Mutating a nanobody against a dioxygenase ferredoxin

The starting design is a nanobody that sits against the N-terminal segment and neighbouring strands of its target, the ferredoxin component of the naphthalene 1,2-dioxygenase system from Pseudomonadota. All structures and outcomes here are computed rather than measured.

Target sequence: MNAKFTWHVAAALADIKQGEAIGLEIAGHHVALYRVGDQFYATGNICTHADALLSDGMLDECEIECPLHMGRFDIRTGEALTSPVEIDIPTYQVRIRDDQLEVCLPN

Starting nanobody: QVQLVESGGGLVQPGGSLRLSCAASGFTFSSYPLTWVRQAPGKGPEWIATIFENGNKYYDDSTKGRFTISRDNAKNTLYLQMTSLKPEDTALYYCAKADFDDNDDIDVEFDYRGPGTQVTVSS

A model of the two together, with the target as the first chain:
């Protein structure tokens, strides 16, 4: 029996700048990608408090701030950190293959 | 040899809660994704959730929001916290070691599963 998730090519590494958050739709999922130093992370891109894209917000180290009501999430764990957000955001596995960032998404 | 032993099942009323545990040995626990699977009588196995070595978690839609997978790498133990239990959750619950197959897909290694722990949700 196979688990219901698959790796998808998301972006070339060169397309994600240091300290940047970018938003993508991959296989029906709204995904935000982040680069902090030499590390990459992926979360859901829809803020759990309001219909806003996290990729439009401010990335401060490993905290992403929702642009609508300024709630913050930890991009490493998905943990909702500050009001008004109370519900954690999903996080996804990432890996680097052939200078591309891949993300593991539910089918 | 790889060994997985589930515990924490039981009889519970609808709306109740249980916490399942899976004690693991015989492999480097912290290096692998781990998975919960259940099987109801007369049905095929159903994937519930996977937790990756770095803590990233994936859930099937049927249990999302009610079940929480977690791991304690210091204790080589996988957990499933279940809340808001329904009769449809009645099943034998297994933990399993997961890995990537030759095609880089995540695969559950059912050859290395425990005997399971029974969860029965009934009035």
């Amino acid at each position: 029996m196979n688990a219901k998730f698959t790796w998808h090519v998301a972006a070339a590494l060169a397309d994600i700048k240091q300290g940047e958050a970018i938003g993508l739709e991959i296989a029906g999922h709204h995904v935000a990608l982040y680069r902090v130093g030499d590390q990459f992370y992926a979360t859901g891109n829809i803020c759990t408090h309001a219909d806003a894209l996290l990729s439009d917000g401010m990335l401060d180290e490993c905290e992403i701030e929702c642009p609508l009501h300024m709630g913050r999430f930890d991009i490493r764990t998905g943990e909702a950190l500050t009001s008004p957000v109370e519900i954690d955001i999903p996080t996804y596995q990432v890996r680097i293959r052939d200078d591309q960032l891949e993300v593991c998404l539910p089918n | 040899q790889v060994q997985l032993v589930e515990s924490g099942g039981g009889l519970v009323q609808p709306g109740g809660s249980l916490r399942l545990s899976c004690a693991a040995s015989g492999f480097t626990f912290s290096s692998y994704p781990l998975t919960w699977v259940r099987q109801a009588p007369g049905k095929g196995p159903e994937w519930i959730a996977t937790i990756f070595e770095n803590g990233n978690k994936y859930y099937d839609d049927s249990t999302k929001g009610r079940f929480t997978i977690s791991r304690d790498n210091a204790k080589n133990t996988l957990y499933l916290q279940m809340t808001s239990l329904k009769p449809e959750d009645t099943a034998l619950y297994y933990c399993a070691k997961a890995d990537f197959d030759d095609n880089d897909d995540i695969d559950v290694e059912f050859d290395y599963r425990g005997p399971g722990t029974q969860v029965t949700v009934s009035s």

Numbering runs sequentially along each chain and follows no antibody scheme. In the binder's framework, V37 and P45 touch target M1, W47 covers target M1, A3 and F5, and D60 forms a salt bridge with target K4. From CDR3, I106 rests on target F5 and V108 on target M1.

In CDR2, F52, N54 and N56 gather around target Q93. Binder Y58 lies among target F5, Y92, Q93, C104, L105 and P106, and hydrogen-bonds to the backbone of Q93 and C104. Each mutant is built from and compared with the best design so far, called the reference.

The first mutant is F100->D + F110->S, in CDR3, where the two phenylalanines only graze target W7 and M1, respectively. It is a poorer predicted binder, and the model cannot place it reliably. Even glancing hydrophobic contacts may help seat the loop, though either mutation could be responsible.

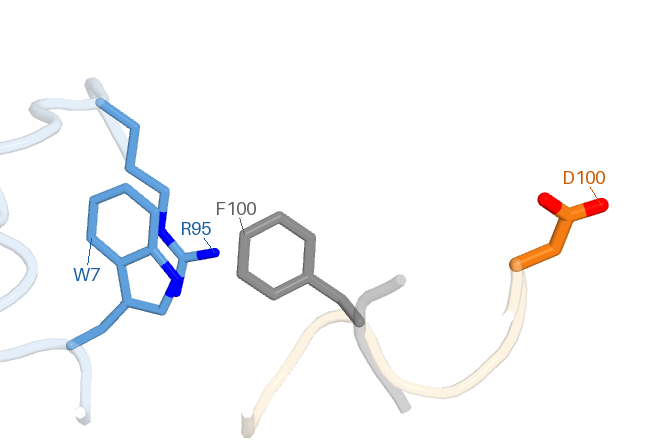
F100->D laid onto the reference pose near target W7 and R95, with the old side chain gray, the new one orange and target residues blue. Each close-up shows one of several predicted models, with close polar atoms joined by dashes; the text follows the consensus of the predictions, so the two can differ.

In F52->L + V108->W, the original residues lie against target Q93 and M1, respectively. The pair is predicted to be harmful. No dependable pose emerges, so contacts cannot tell us whether the lost ring or the added bulk is to blame.

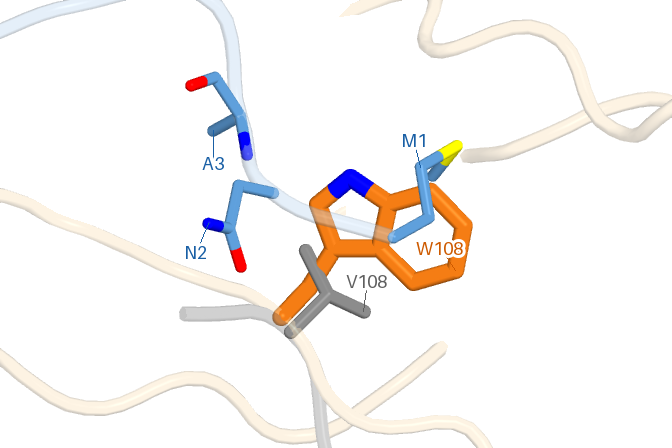
V108->W laid onto the reference pose, with target M1, N2 and A3.

N56->P replaces a CDR2 asparagine that hydrogen-bonds to target T91, Q93 and the backbone of Y92. This mutant is a far better predicted binder and becomes the reference. Proline gives up those bonds but nestles against the same residues, and binder D104 gains a salt bridge to target R95. Because proline restricts the backbone, it may hold CDR2 in a shape that fits. Exposed hydrogen bonds also compete with water, so losing them can cost little.

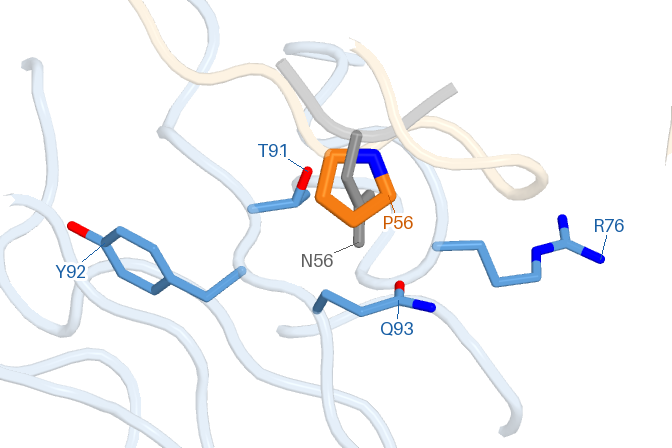
N56->P beside target R76, T91, Y92 and Q93.

D105->E + I106->F alters neighbours in CDR3: D105 has no lasting target contact, while I106 now touches target A3 and F5. The combination is predicted to be very helpful, and it joins P56 in the reference. F106 covers the same target residues, E105 stays unengaged, and binder W47 picks up target N2. The larger aromatic side chain plausibly fills this nonpolar patch better, but the gain belongs to the pair, since neither mutation is tested alone.

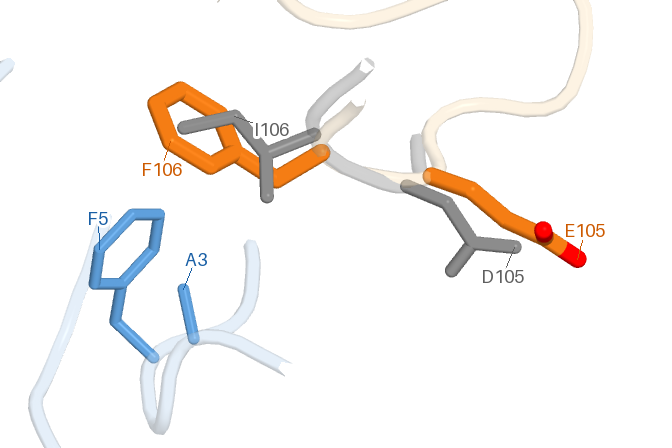
D105->E + I106->F with target A3 and F5.

S31->D changes a CDR1 serine that makes no persistent contact with the target. It is predicted to be harmless but no improvement, so the reference keeps serine. Aspartate finds no partner either, presumably because the position lies outside the interface.

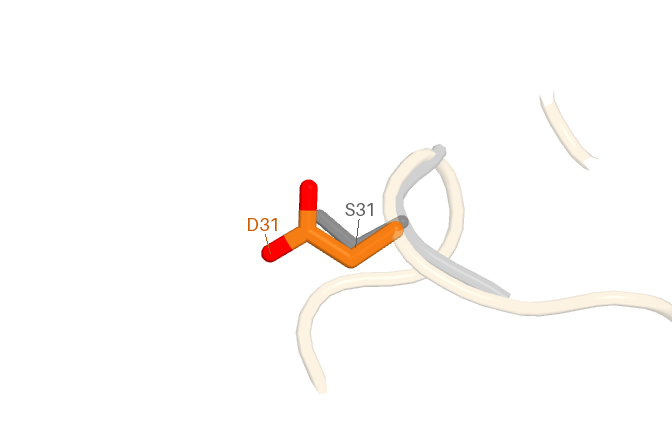
S31->D, with no target residue near enough to draw.

Y58->W enlarges the tyrosine that sits among target F5, Y92, C104, L105 and P106 and bonds to the backbone of Q93 and C104. The result is a much poorer predicted binder. Tryptophan keeps only target F5, Y92 and P106 and makes none of the backbone bonds. Binder F52 and F100 now reach target C104, but binder N54 loses its hydrogen bond to target Q93. The bulkier ring apparently cannot reproduce the geometry of tyrosine's hydrogen bonding.

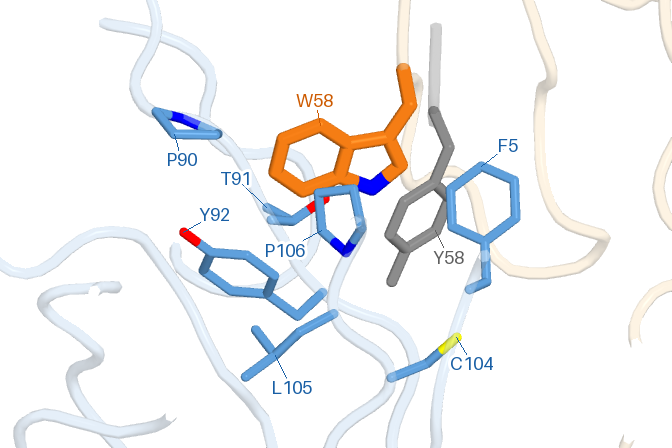
Y58->W among target F5, Y92, C104, L105 and P106.

F100->H changes a CDR3 ring that, in the current reference, rests on target F5 and W7. The mutation is predicted to be very harmful. Histidine holds no steady contact, while binder W47 loses target N2 and A3, and binder Y58 loses target L105. A smaller, more polar ring probably suits this aromatic surface poorly, and the disturbance seems to spread beyond the loop.

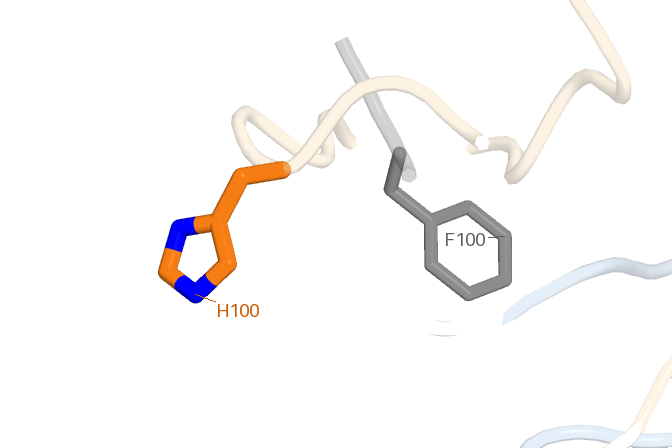
F100->H with the reference binder laid onto the new pose and no target residue close enough to draw.

D104->N + F106->D replaces an aspartate now salt-bridged to target R95 and R97, along with the ring over target A3 and F5. This is a poorer predicted binder. N104 has no stable partner, D106 merely brushes target M1 and N2, and binder F100 leaves target W7. Removing a charge beside arginines and adding one at a nonpolar patch could each account for the decline.

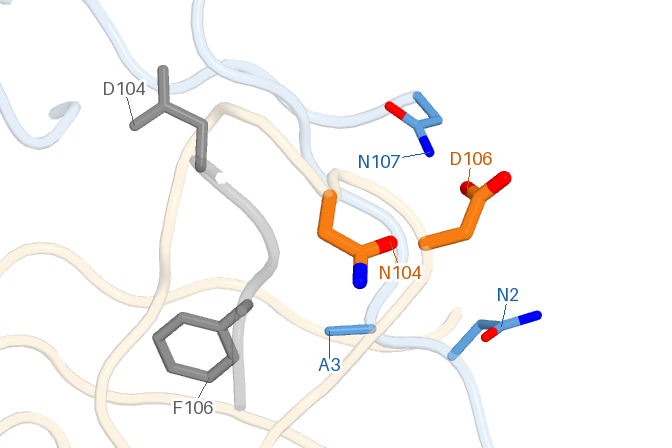
D104->N + F106->D near target N2, A3 and N107, with the reference binder laid onto the new pose.

In G55->R + F106->V, the CDR2 glycine only skims target T91, and the phenylalanine covers target A3 and F5. Together the mutations are predicted to be strongly harmful. Each new residue keeps its predecessor's contacts, but binder W47 and D60 lose their packing against target N2 and K4, respectively. The local contacts explain little; valine may fill the space less well, or CDR2 may need glycine's backbone freedom.

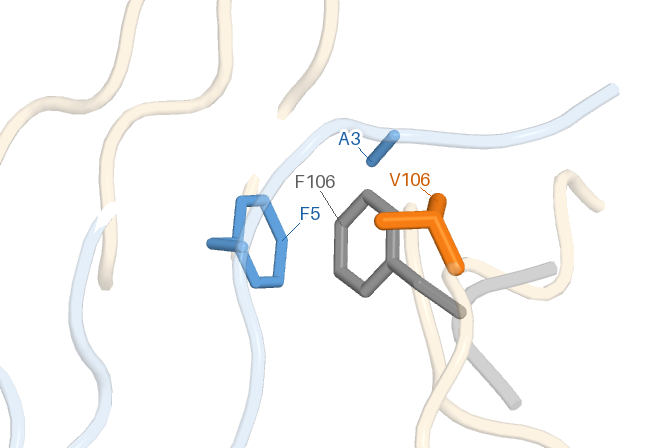
F106->V beside target A3 and F5.

F52->V + Y58->F changes two CDR2 aromatics, F52 against target F5 and Q93, and Y58 with its bonds to the backbone of target Q93 and C104. The mutant is a far poorer predicted binder, and its placement is uncertain. It lacks both a ring and a hydroxyl, whose effects cannot be separated here.

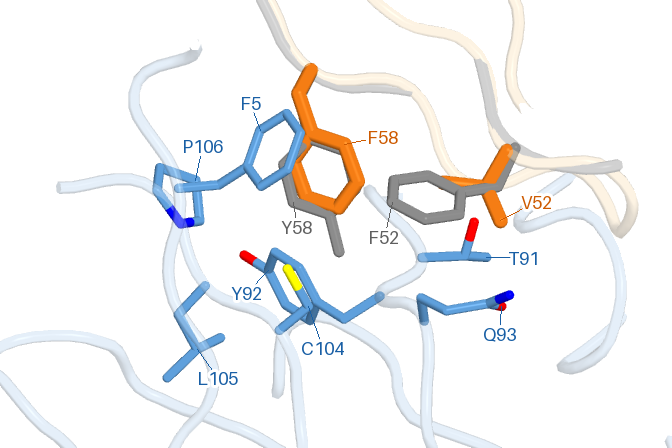
F52->V + Y58->F laid onto the reference pose, near target F5, Y92, Q93 and C104.

P56->L + D104->P exchanges the proline lying on target T91, Y92 and Q93 and the aspartate paired with target R95 and R97. This is predicted to be very harmful, and no trustworthy complex results. CDR2 may lose a useful constraint, while CDR3 loses a charge and acquires a constraint that may not suit it.

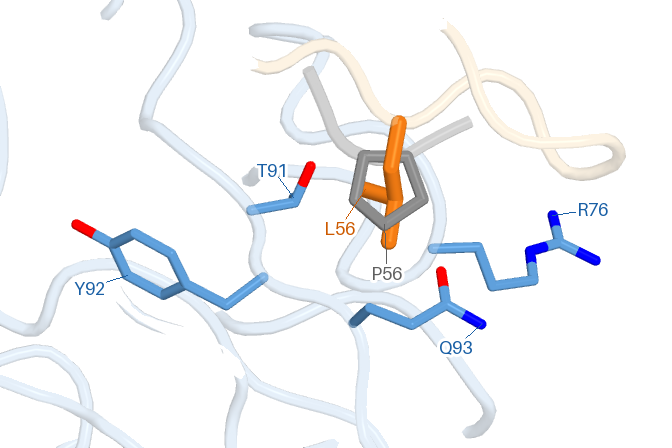
P56->L with target R76, T91, Y92 and Q93.

D104->T + F106->V returns to the acid facing target R95 and R97 and the ring on target A3 and F5. It gives a much poorer predicted binder. Threonine only grazes target T6 and W7, and valine keeps target F5 but not A3. Binder W47, D60 and F100 also lose some packing. Lost charge pairing and reduced hydrophobic cover are both plausible causes.

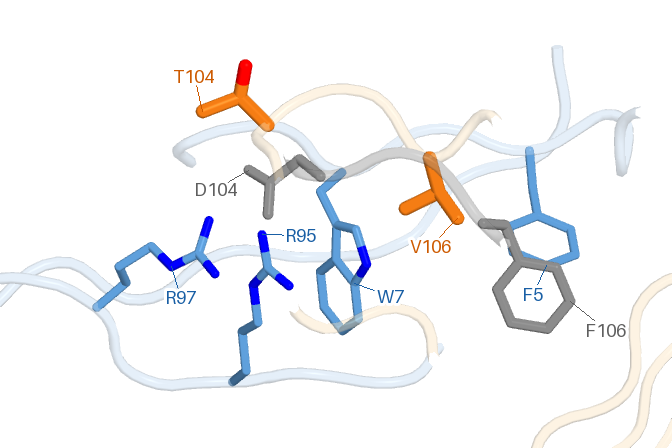
D104->T + F106->V near target F5, W7, R95 and R97, with the reference binder laid onto the new pose.

F52->T + P56->T puts threonine in place of the ring touching target F5 and Q93 and the proline touching target T91, Y92 and Q93. The pair is predicted to be severely harmful. The model settles on no convincing pose, so weaker packing and a looser CDR2 remain only possible explanations.

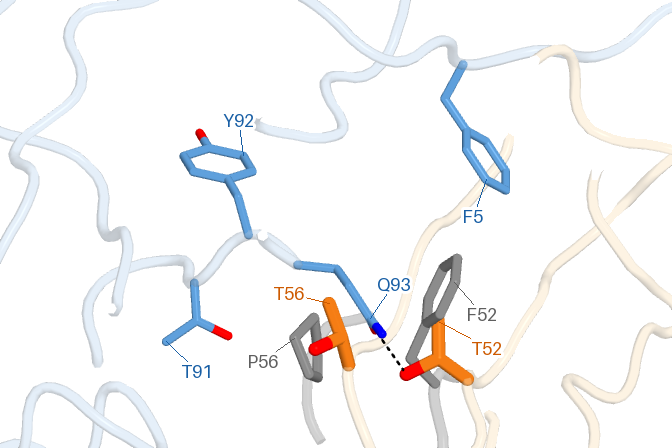
F52->T + P56->T with target F5, T91, Y92 and Q93.

Y58->F, on its own, removes just the hydroxyl from the tyrosine bonded to the backbone of target Q93 and C104. The mutant is a far poorer predicted binder. Like tryptophan, phenylalanine retains target F5, Y92 and P106 but loses the backbone bonds and the contact with C104 and L105. Binder N54 again trades its hydrogen bond to target Q93 for simple packing. Taken together, the two single mutants suggest that the hydroxyl anchors the ring and helps align CDR2.

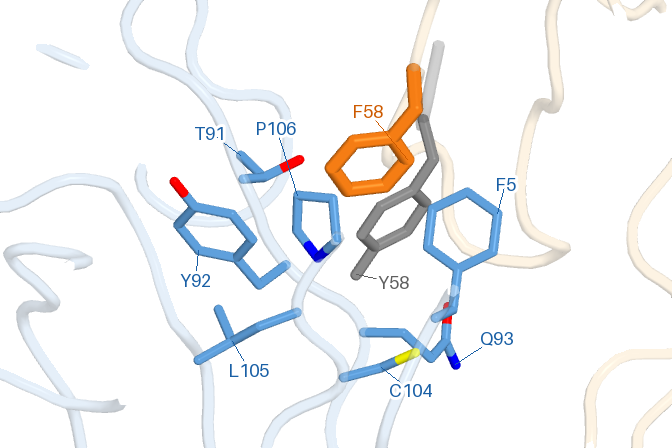
Y58->F among target F5, Y92, Q93, C104, L105 and P106.

P56->R places arginine where proline meets target T91, Y92 and Q93. It is predicted to be very harmful, leaving the binder without a reliable placement. Repulsion from nearby target R76 is conceivable. However, asparagine also fares worse than proline, as do the double mutants carrying leucine or threonine, so a preference for a compact, rigid residue is the broader explanation.

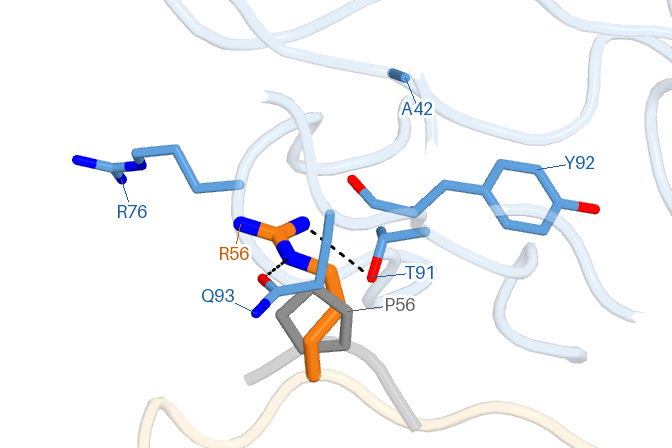
P56->R near target A42, R76, T91, Y92 and Q93.

F100->V substitutes a small branched side chain for the ring on target F5 and W7. The outcome is a much poorer predicted binder. Valine still reaches W7 but not F5, and binder W47 and D60 lose packing against target N2 and K4, respectively. Read alongside histidine, this suggests that the position needs both size and hydrophobicity to span the target's rings.

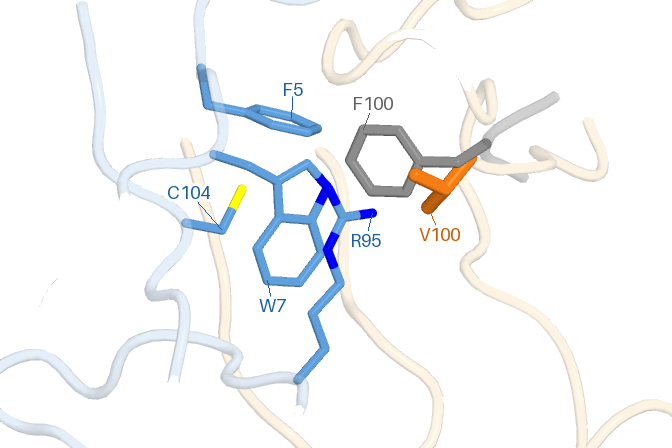
F100->V with target F5, W7, R95 and C104.

The best design overall carries N56->P + D105->E + I106->F and is a far better predicted binder than the start, with a confidently modelled interface.

Final sequence: QVQLVESGGGLVQPGGSLRLSCAASGFTFSSYPLTWVRQAPGKGPEWIATIFENGPKYYDDSTKGRFTISRDNAKNTLYLQMTSLKPEDTALYYCAKADFDDNDEFDVEFDYRGPGTQVTVSS

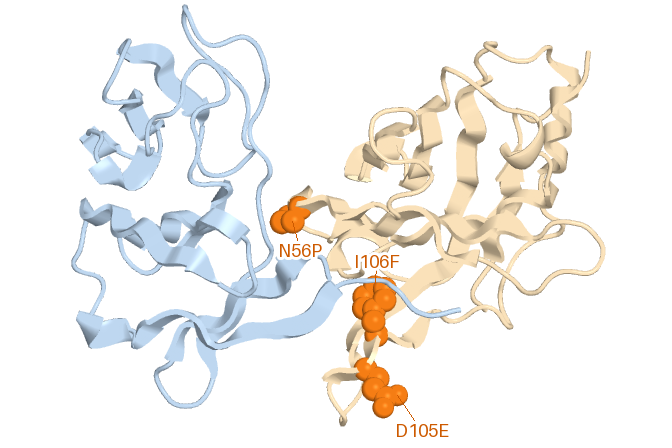
The whole final complex, with the target pale blue, the binder pale orange and the side chains of N56->P + D105->E + I106->F as orange spheres.

Against this target, the predictions favor a binder that surrounds target F5 with aromatic side chains and secures the edges with polar contacts. In CDR2, the clearest preferences are proline at 56, against target T91 to Q93, and tyrosine at 58, which combines packing with hydrogen bonds to the target backbone. In CDR3, it is phenylalanine at 100, across target F5 and W7. Single mutations support each of these.

The predictions also favor phenylalanine at binder positions 52 and 106 and aspartate at 104, facing target R95 and R97, although that evidence comes only from paired mutations. Framework V37, P45, W47 and D60 hold the target's N-terminal segment in the model, but their alternatives are untested. The changes to avoid are those that shrink the aromatic side chains or make them polar, replace Y58 even with another aromatic, remove the charge at 104, or give up the proline at 56.